Substitutions in an antibody Fv against Acinetobacter alkyl hydroperoxide reductase subunit F

The starting design was an antibody Fv modelled against a largely helical surface of alkyl hydroperoxide reductase subunit F from Acinetobacter.

Target sequence: MLDTNTSAQLKTLLERLESPIEIVASLNGSDKSDKIKELVTEIAALSDQVTARFDGQNDRKPSFGIAKVGEQPRVFFAGLPMGHEFTSLILALLQVSGLCTESF

Starting design: VH: QVQLVQSGAEVKKPGASVKVSCKASGYTFTDYYINWMRQAPGQGLEWMGWINPGSGDTTYADKFQGRVTFTLDTSISTAYMELSRLRSDDTAVYYCARNLAPWLLVLGYWGQGTLVTVSS VL: DVVMTQSPLSLPVTLGQPASISCRSSQSPPRSYEYLLNHWYLQKPGQSPQLLIYLVSFRASGVPDRFSGSGSGTDFTLKISRVEAEDVGVYYCMQSLHGIATFGQGTKLEIK

Predicted starting complex, target first:
Amino acid sequence: MLDTNTSAQLKTLLERLESPIEIVASLNGSDKSDKIKELVTEIAALSDQVTARFDGQNDRKPSFGIAKVGEQPRVFFAGLPMGHEFTSLILALLQVSGLCTESF
Amino acid sequence: QVQLVQSGAEVKKPGASVKVSCKASGYTFTDYYINWMRQAPGQGLEWMGWINPGSGDTTYADKFQGRVTFTLDTSISTAYMELSRLRSDDTAVYYCARNLAPWLLVLGYWGQGTLVTVSS
Amino acid sequence: DVVMTQSPLSLPVTLGQPASISCRSSQSPPRSYEYLLNHWYLQKPGQSPQLLIYLVSFRASGVPDRFSGSGSGTDFTLKISRVEAEDVGVYYCMQSLHGIATFGQGTKLEIK
């Protein structure tokens, strides 16, 4: 789902994660669920600080949430993020990990 | 390596139009937005809008809506900015720039600039 | 319509001393994490602008570590820990919210 350039850029951005994060997907049997699973799996593969699980029980399906490991998800996406929403996903990963107070 | 090479300086009279070209190399042209900015002498940067070479979609800053048109020739990896009904305060250096990432509006790579002078 | 306001507009600095430039957005973004869409550019005399800092605090390739960025909400800061002669130029902040780019007025840094 991610092209080579996007994957390389994301890998670099994800090096700045300040805490391990988890993506928790709540899926149904739809084509969108399959695409979300693929996207989330690809993102988790770019950093050992990102994990994914697909046992989410959100009433809204398909959806996924982003959390620090050991906490409840704080940011949710209802569907496959495209265009502007993809930018929002990446910003949310960074913010949820704690990135916003670390400047040099 | 990514390069954006712009057309040469232009001198125009008020009421005319100008078309500036921006030839891209070193990457897949249709994967990244091209933005246009301008800078009047001694002034700050002003964003004019972008074009998506993959779809042809455009966005124009409100100030330029109705006077600016972005076009493409994908066969030669070139973007164009045309500004019509020129006024003396359109005198500026015009820049093209590519997004850093396909999904992130951050101006990572800039052309060398094109001076457009509008004088009577 | 967002306005990005830089301060100061002119910044004379002694070589080797620190410098700090602030940038303020006129409005909070609709989503709190969208404050990260704030970036900095340097335009050296006679040159095109170049990317310096993106996403508030990420240095672009080749940018020395004496440059740092920070911020949250509507307030953003660029710092140079020790100014060198090559740092002379005009610094611009930019917000890229919702596919719209908005520049600050610029801050001219010069050696006094």
């Amino acid at each position: 789902m991610l092209d080579t350039n996007t994957s390389a850029q994301l890998k670099t951005l994800l090096e700045r994660l300040e805490s391990p994060i988890e993506i928790v997907a709540s899926l149904n049997g739809s084509d969108k669920s399959d695409k979300i699973k693929e996207l989330v799996t690809e993102i988790a593969a770019l950093s050992d600080q990102v994990t994914a699980r697909f046992d989410g029980q959100n009433d809204r399906k398909p959806s996924f949430g982003i959390a620090k490991v050991g906490e409840q998800p704080r940011v949710f996406f209802a569907g496959l993020p495209m265009g502007h929403e993809f930018t929002s996903l990446i910003l949310a990963l960074l913010q949820v990990s704690g990135l916003c107070t670390e400047s040099f | 390596q990514v390069q954006l090479v712009q057309s040469g300086a232009e001198v125009k009279k008020p009421g005319a139009s100008v078309k500036v070209s921006c030839k891209a190399s070193g990457y897949t042209f249709t994967d990244y937005y091209i933005n246009w900015m301008r800078q009047a002498p001694g002034q700050g940067l002003e964003w004019m809008g972008w074009i998506n070479p993959g779809s042809g979609d455009t966005t124009y800053a409100d100030k330029f809506q109705g006077r600016v048109t972005f076009t493409l020739d994908t066969s030669i990896s070139t973007a164009y900015m045309e500004l019509s009904r020129l006024r003396s305060d359109d005198t500026a250096v015009y820049y093209c720039a590519r997004n850093l990432a396909p999904w992130l509006l951050v101006l990572g790579y800039w052309g060398q600039g094109t001076l457009v002078t509008v004088s009577s | 319509d967002v306005v990005m306001t830089q301060s100061p507009l002119s910044l004379p600095v002694t070589l080797g001393q620190p410098a700090s430039i602030s940038c303020r957005s006129s409005q909070s973004p609709p989503r709190s994490y969208e404050y990260l869409l704030n970036h900095w550019y340097l335009q050296k005399p006679g040159q095109s602008p170049q990317l310096l800092i993106y996403l508030v605090s990420f240095r672009a390739s080749g940018v020395p570590d004496r440059f740092s960025g920070s911020g949250s909400g509507t307030d953003f800061t660029l710092k140079i820990s020790r100014v060198e002669a090559e740092d002379v130029g005009v610094y611009y902040c930019m917000q890229s919210l919702h596919g719209i780019a908005t520049f600050g007025q610029g801050t001219k840094l010069e050696i006094k």

H: and L: mark the binder's heavy and light chains, unprefixed residues belong to the target, and numbering is sequential along each chain. In CDR-H3, H:W103 lay against target T6, L10, L13, F86, T87 and I90. CDR-L1 covered L91, Q95 and C100, while CDR-L2 met L13, R16 and L94. All structures and binding effects here came from computational prediction, not experiment. Each candidate was built on the best design so far, called the baseline, and compared with it.

1. Introducing H:W103Q lowered the predicted affinity. The tryptophan had spanned a mostly nonpolar patch and made a backbone hydrogen bond with T87. The variant could not be placed reliably, but the smaller, polar glutamine presumably covered that patch poorly.

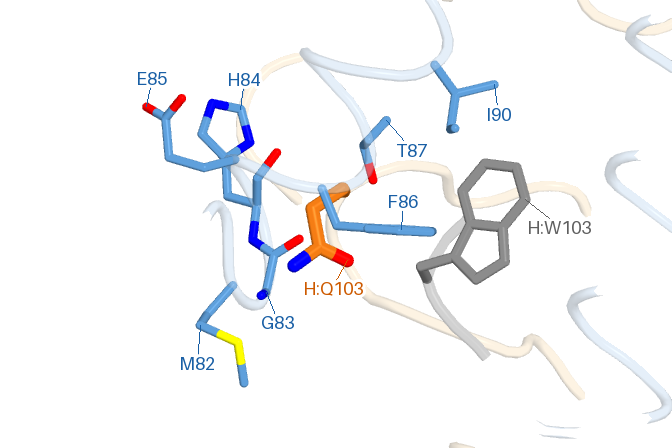
H:W103Q laid onto the earlier pose near target F86, T87 and I90, with the old side chain gray, the new one orange and target residues blue. Each close-up shows one of several predicted models, with close polar atoms joined by dashes; the discussion ignores those that don't recur across predictions.

2. Relative to the baseline, H:W103D made the Fv a poorer predicted binder. Again no dependable pose emerged. Aspartate lacks the broad indole ring, and its charge would probably be costly to bury beside L10, F86 and I90.

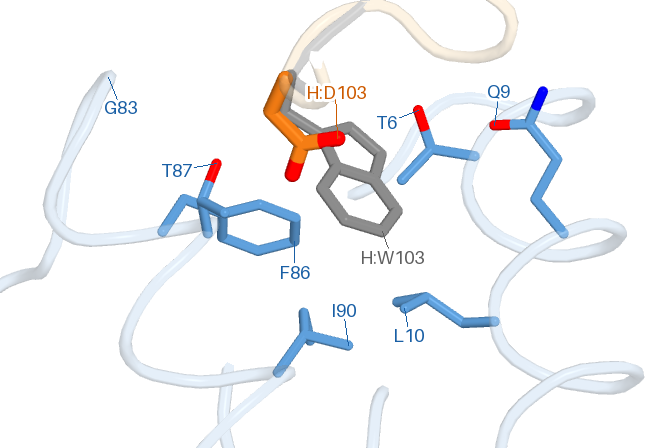
H:W103D laid onto the earlier pose near target L10, F86, T87 and I90.

3. When H:P102S was made, predicted recognition of the target improved greatly. This CDR-H3 proline had only grazed T6 and Q9, and serine only grazed T6, so direct contacts did not explain the gain. Releasing proline's backbone constraint may have helped the loop seat the adjacent H:W103. This candidate became the baseline.

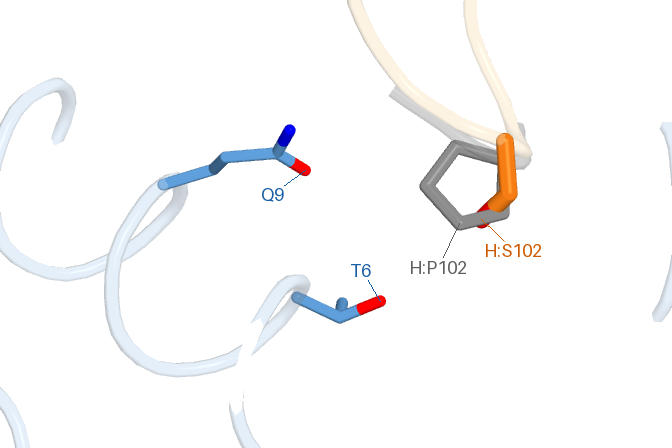
H:P102S beside target T6 and Q9.

4. For the binder carrying H:A101S, modelled association was on par with the baseline. Alanine and serine both just brushed Q9 from CDR-H3, and the added hydroxyl apparently found no useful partner. Alanine was kept.

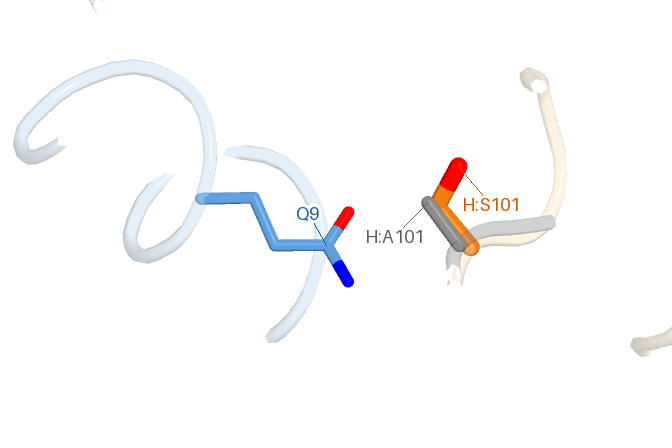
H:A101S beside target Q9.

5. With L:L37K, the Fv was expected to bind far less avidly. The CDR-L1 leucine had rested against target L91, and the lysine variant had no trustworthy placement. A charged amine likely suited this leucine-to-leucine contact badly.

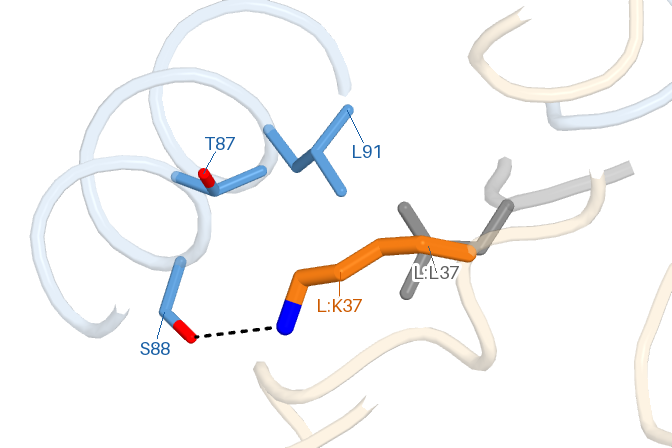
L:L37K near target T87, S88 and L91.

6. For the H:Y32Q variant, computed binding persisted about unchanged. The CDR-H1 tyrosine had hydrogen-bonded to N5, whereas glutamine made no lasting contact. Elsewhere, L:L36 gained contact with L94. Either the hydrogen bond was worth little or its loss was offset. The substitution was not carried forward.

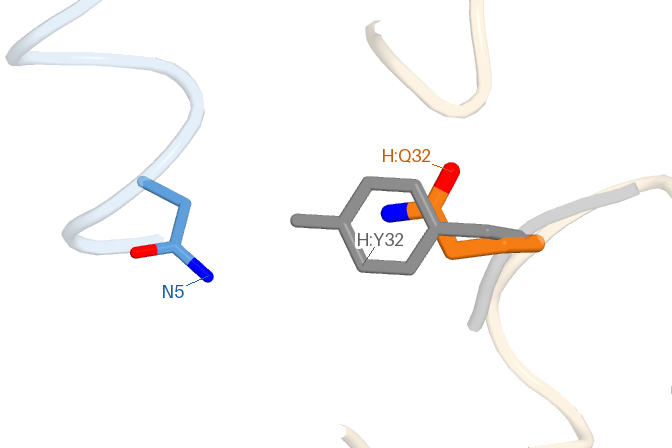
H:Y32Q near target N5.

7. Introducing L:L37Y/L:L55D sharply lowered the predicted affinity. These leucines, in CDR-L1 and CDR-L2, had met target L91 and L13 respectively, and the variant's pose was uncertain. Tyrosine may have crowded one site, and aspartate may have put charge against a nonpolar partner at the other. Their effects could not be separated.

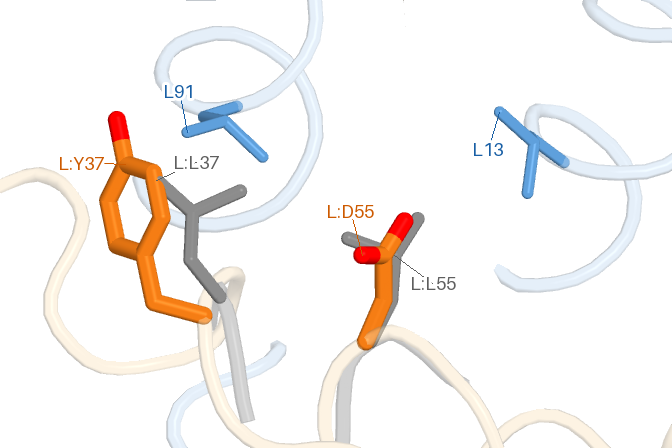
L:L37Y/L:L55D laid onto the earlier pose near target L13 and L91.

8. Relative to the baseline, H:W103Y/L:F58W gave a much poorer predicted binder. In the baseline, H:W103 hydrogen-bonded to Q9 as well as covering its nonpolar patch, and L:F58 in CDR-L2 lay against L13, R16, L94 and L99. The variant could not be positioned with confidence. Keeping both residues aromatic was evidently insufficient, though this candidate did not show which change mattered.

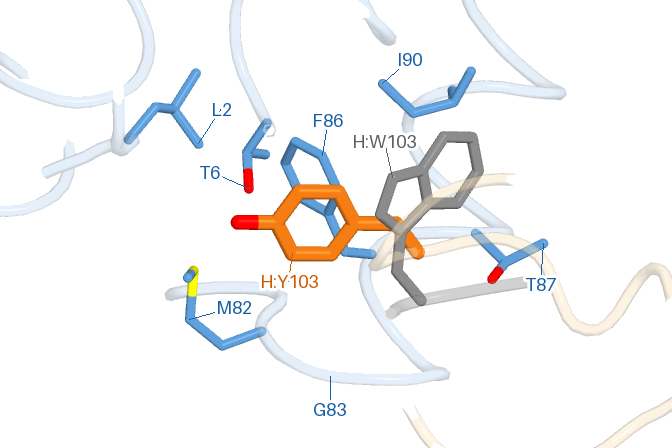
H:W103Y near target T6, F86, T87 and I90.

9. When H:W103N was made, predicted recognition deteriorated severely. No reliable pose was obtained. Asparagine can form hydrogen bonds, but it was probably too short and polar to replace a ring system that reached L10, L13, F86 and I90.

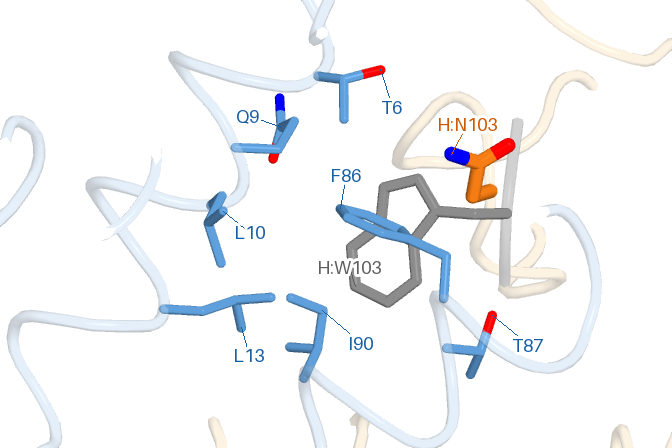
H:W103N among target Q9, L10, L13, F86 and I90.

10. For the binder carrying H:W103L/L:Y54W, modelled association was strongly disfavored relative to the baseline. The framework residue L:Y54 had only skimmed L13, and the new contacts were unresolved. Leucine may have underfilled the tryptophan's site despite being hydrophobic, or the larger ring at L:54 may have crowded the interface.

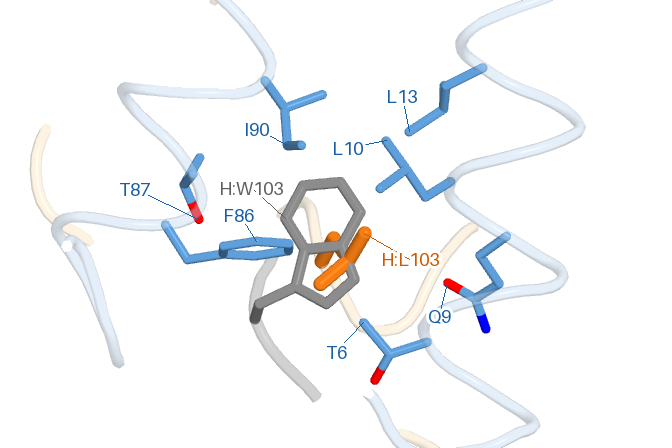
H:W103L among target L10, L13, F86 and I90.

11. With L:P30L, the Fv was expected to bind more avidly. Neither residue at this CDR-L1 position touched the target consistently, so contacts offered no explanation. Removing proline may have changed how the loop presented its contacting residues. The substitution joined H:P102S in the baseline.

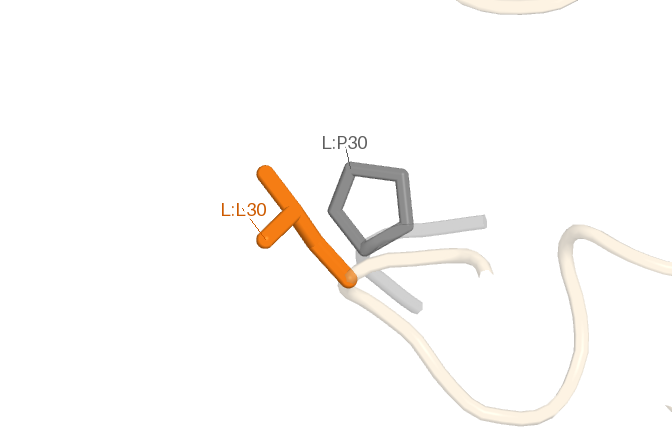
L:P30L, with no target residue close enough to be drawn.

12. For the L:V56R/L:F58M variant, computed binding deteriorated greatly. In CDR-L2, arginine kept valine's contact with C100, but methionine met only R16, giving up L13, L94 and L99. H:Y32 lost its hydrogen bond to N5, and L:Y35 lost its hold on C100 and the L99 backbone, while L:L36 gained contact with C100. Reduced nonpolar coverage was a plausible cause, not assignable here to either substitution.

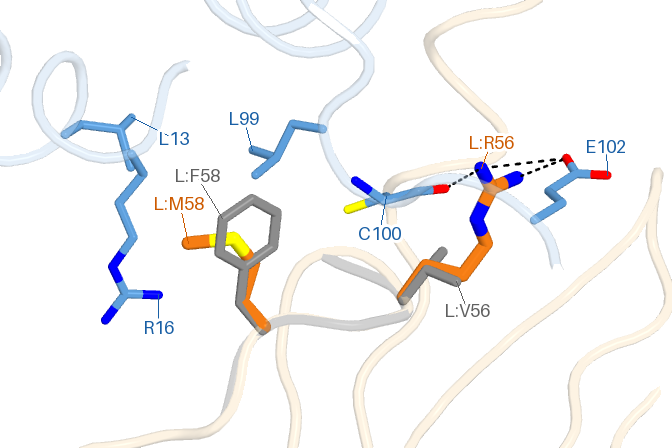
L:V56R/L:F58M near target L13, R16, L99 and C100, with the old binder laid onto the new pose.

13. Introducing L:F58W alone greatly lowered the predicted affinity. Tryptophan reached the same target residues as phenylalanine, but L:L55 lost contact with L13 and L:S57 lost its hydrogen bonds to R16. The larger ring appeared to fit at its neighbors' expense.

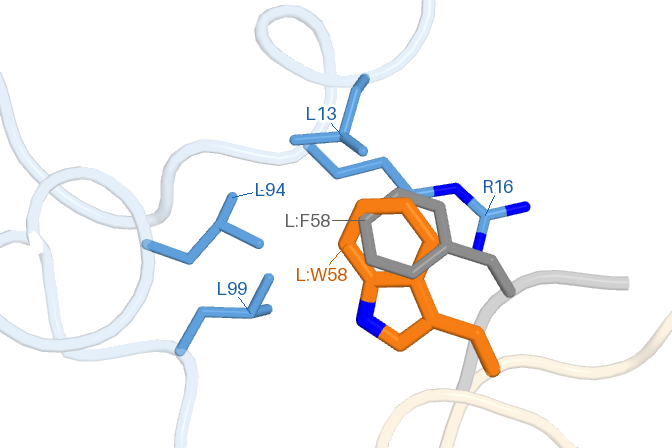
L:F58W among target L13, R16, L94 and L99.

14. Relative to the baseline, L:Y33F gave a roughly equivalent predicted binder. Either ring at this CDR-L1 position lay across S88, L91, A92 and Q95, suggesting that the hydroxyl contributed little. Tyrosine stayed.

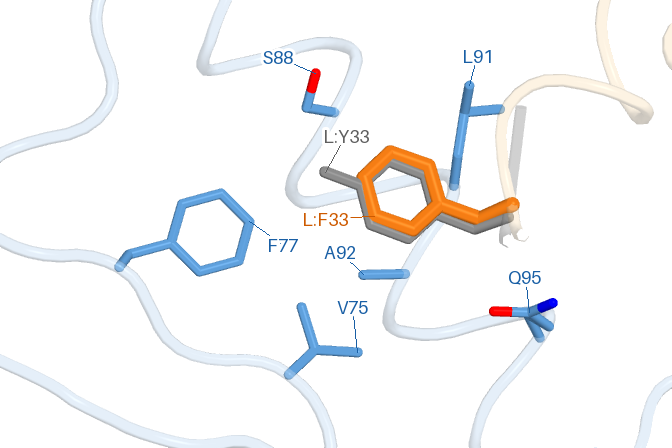
L:Y33F near target S88, L91, A92 and Q95.

15. When L:F58M was made alone, predicted recognition deteriorated. Methionine retained L13, R16 and L99 but lost L94, and the L:S57 hydrogen bonds to R16 disappeared again. Phenylalanine's shape thus seemed to support CDR-L2 better than a larger ring or a flexible chain. The loss was milder than in candidate 12, implying that L:V56R had added harm there.

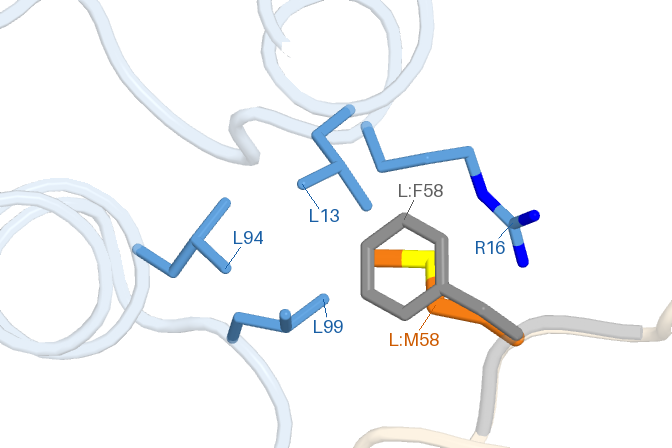
L:F58M among target L13, R16, L94 and L99.

16. For the binder carrying H:W103Y alone, modelled association was strongly disfavored. The baseline tryptophan contacted L13, F86, T87 and I90 and hydrogen-bonded to Q9, while the variant had no convincing pose. A phenol probably could not reproduce the indole's breadth and hydrogen-bond geometry. Each substitution from candidate 8 had now fared badly by itself.

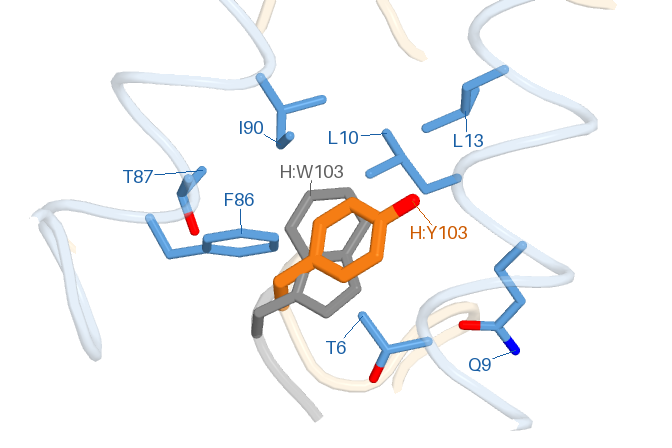
H:W103Y among target Q9, L13, F86, T87 and I90.

17. With the reversion H:S102P, the Fv was expected to bind less avidly. A glancing contact with T6 gave way to one with Q9, too little to explain the decline. As in candidate 3, serine was preferred, possibly for its backbone freedom, and it was retained.

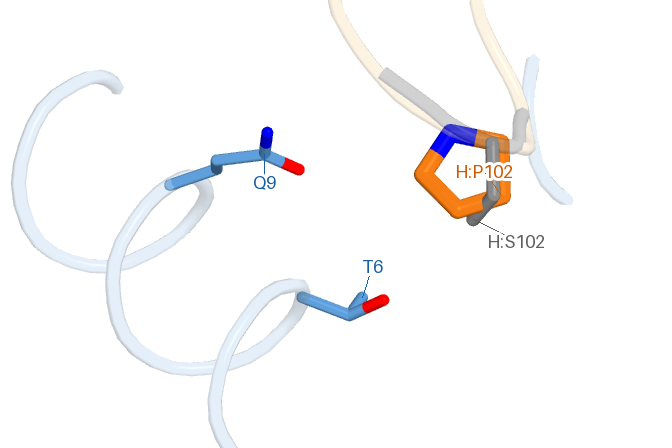
H:S102P beside target T6 and Q9.

18. For the L:Y35I/L:H98Q variant, computed binding improved. In CDR-L1, isoleucine gave up tyrosine's hydrogen bond to the L99 backbone and only brushed C100. L:L36 gained contact with C100, while L:S32 lost its hydrogen bond to Q95. Position L:98 in CDR-L3 had no persistent target contact before or after. These changes did not clearly explain the gain, and neither substitution could be credited alone. Both were kept.

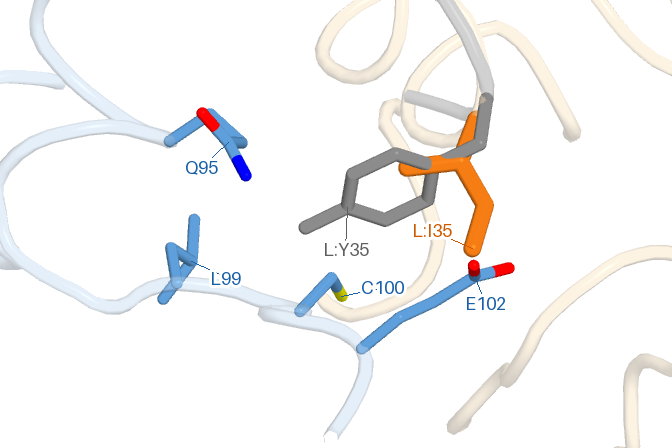
L:Y35I near target Q95, L99, C100 and E102.

Candidate 18 was the best design overall, carrying H:P102S/L:P30L/L:Y35I/L:H98Q. It was predicted to bind far better than the start, with moderate confidence in the modelled interface.

Final design: VH: QVQLVQSGAEVKKPGASVKVSCKASGYTFTDYYINWMRQAPGQGLEWMGWINPGSGDTTYADKFQGRVTFTLDTSISTAYMELSRLRSDDTAVYYCARNLASWLLVLGYWGQGTLVTVSS VL: DVVMTQSPLSLPVTLGQPASISCRSSQSPLRSYEILLNHWYLQKPGQSPQLLIYLVSFRASGVPDRFSGSGSGTDFTLKISRVEAEDVGVYYCMQSLQGIATFGQGTKLEIK

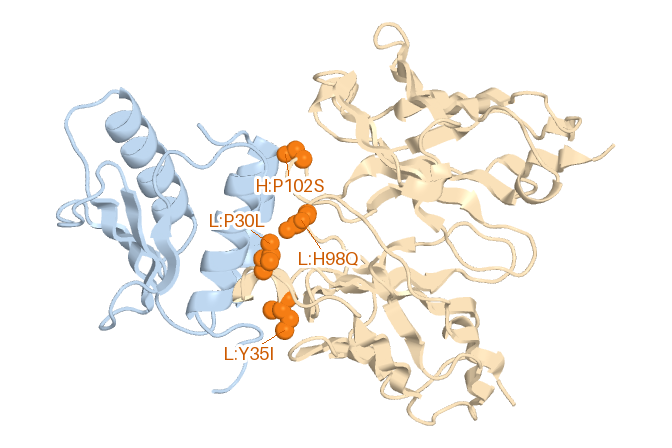
The final complex, with the target pale blue, the binder pale orange and side chains that differ from the start as orange spheres.

For this target, the predictions favored closely fitted nonpolar side chains over the helical surface. They favored tryptophan at H:103, covering L13, F86, T87 and I90 and hydrogen-bonding to Q9, over every replacement tried. They also favored phenylalanine at L:58 against L13, R16, L94 and L99, with L:S57 hydrogen-bonded to R16. Leucine appeared to suit L:37 opposite L91 and L:55 opposite L13, although L:55 was changed only in a pair. Either tyrosine or phenylalanine served at L:33.

The predicted gains came from around this core: serine at H:102 and leucine at L:30 in place of prolines, and isoleucine at L:35 together with glutamine at L:98. The predictions argued against placing charge on the nonpolar contacts, restoring proline at H:102, or resizing H:W103 or L:F58, even to another aromatic residue.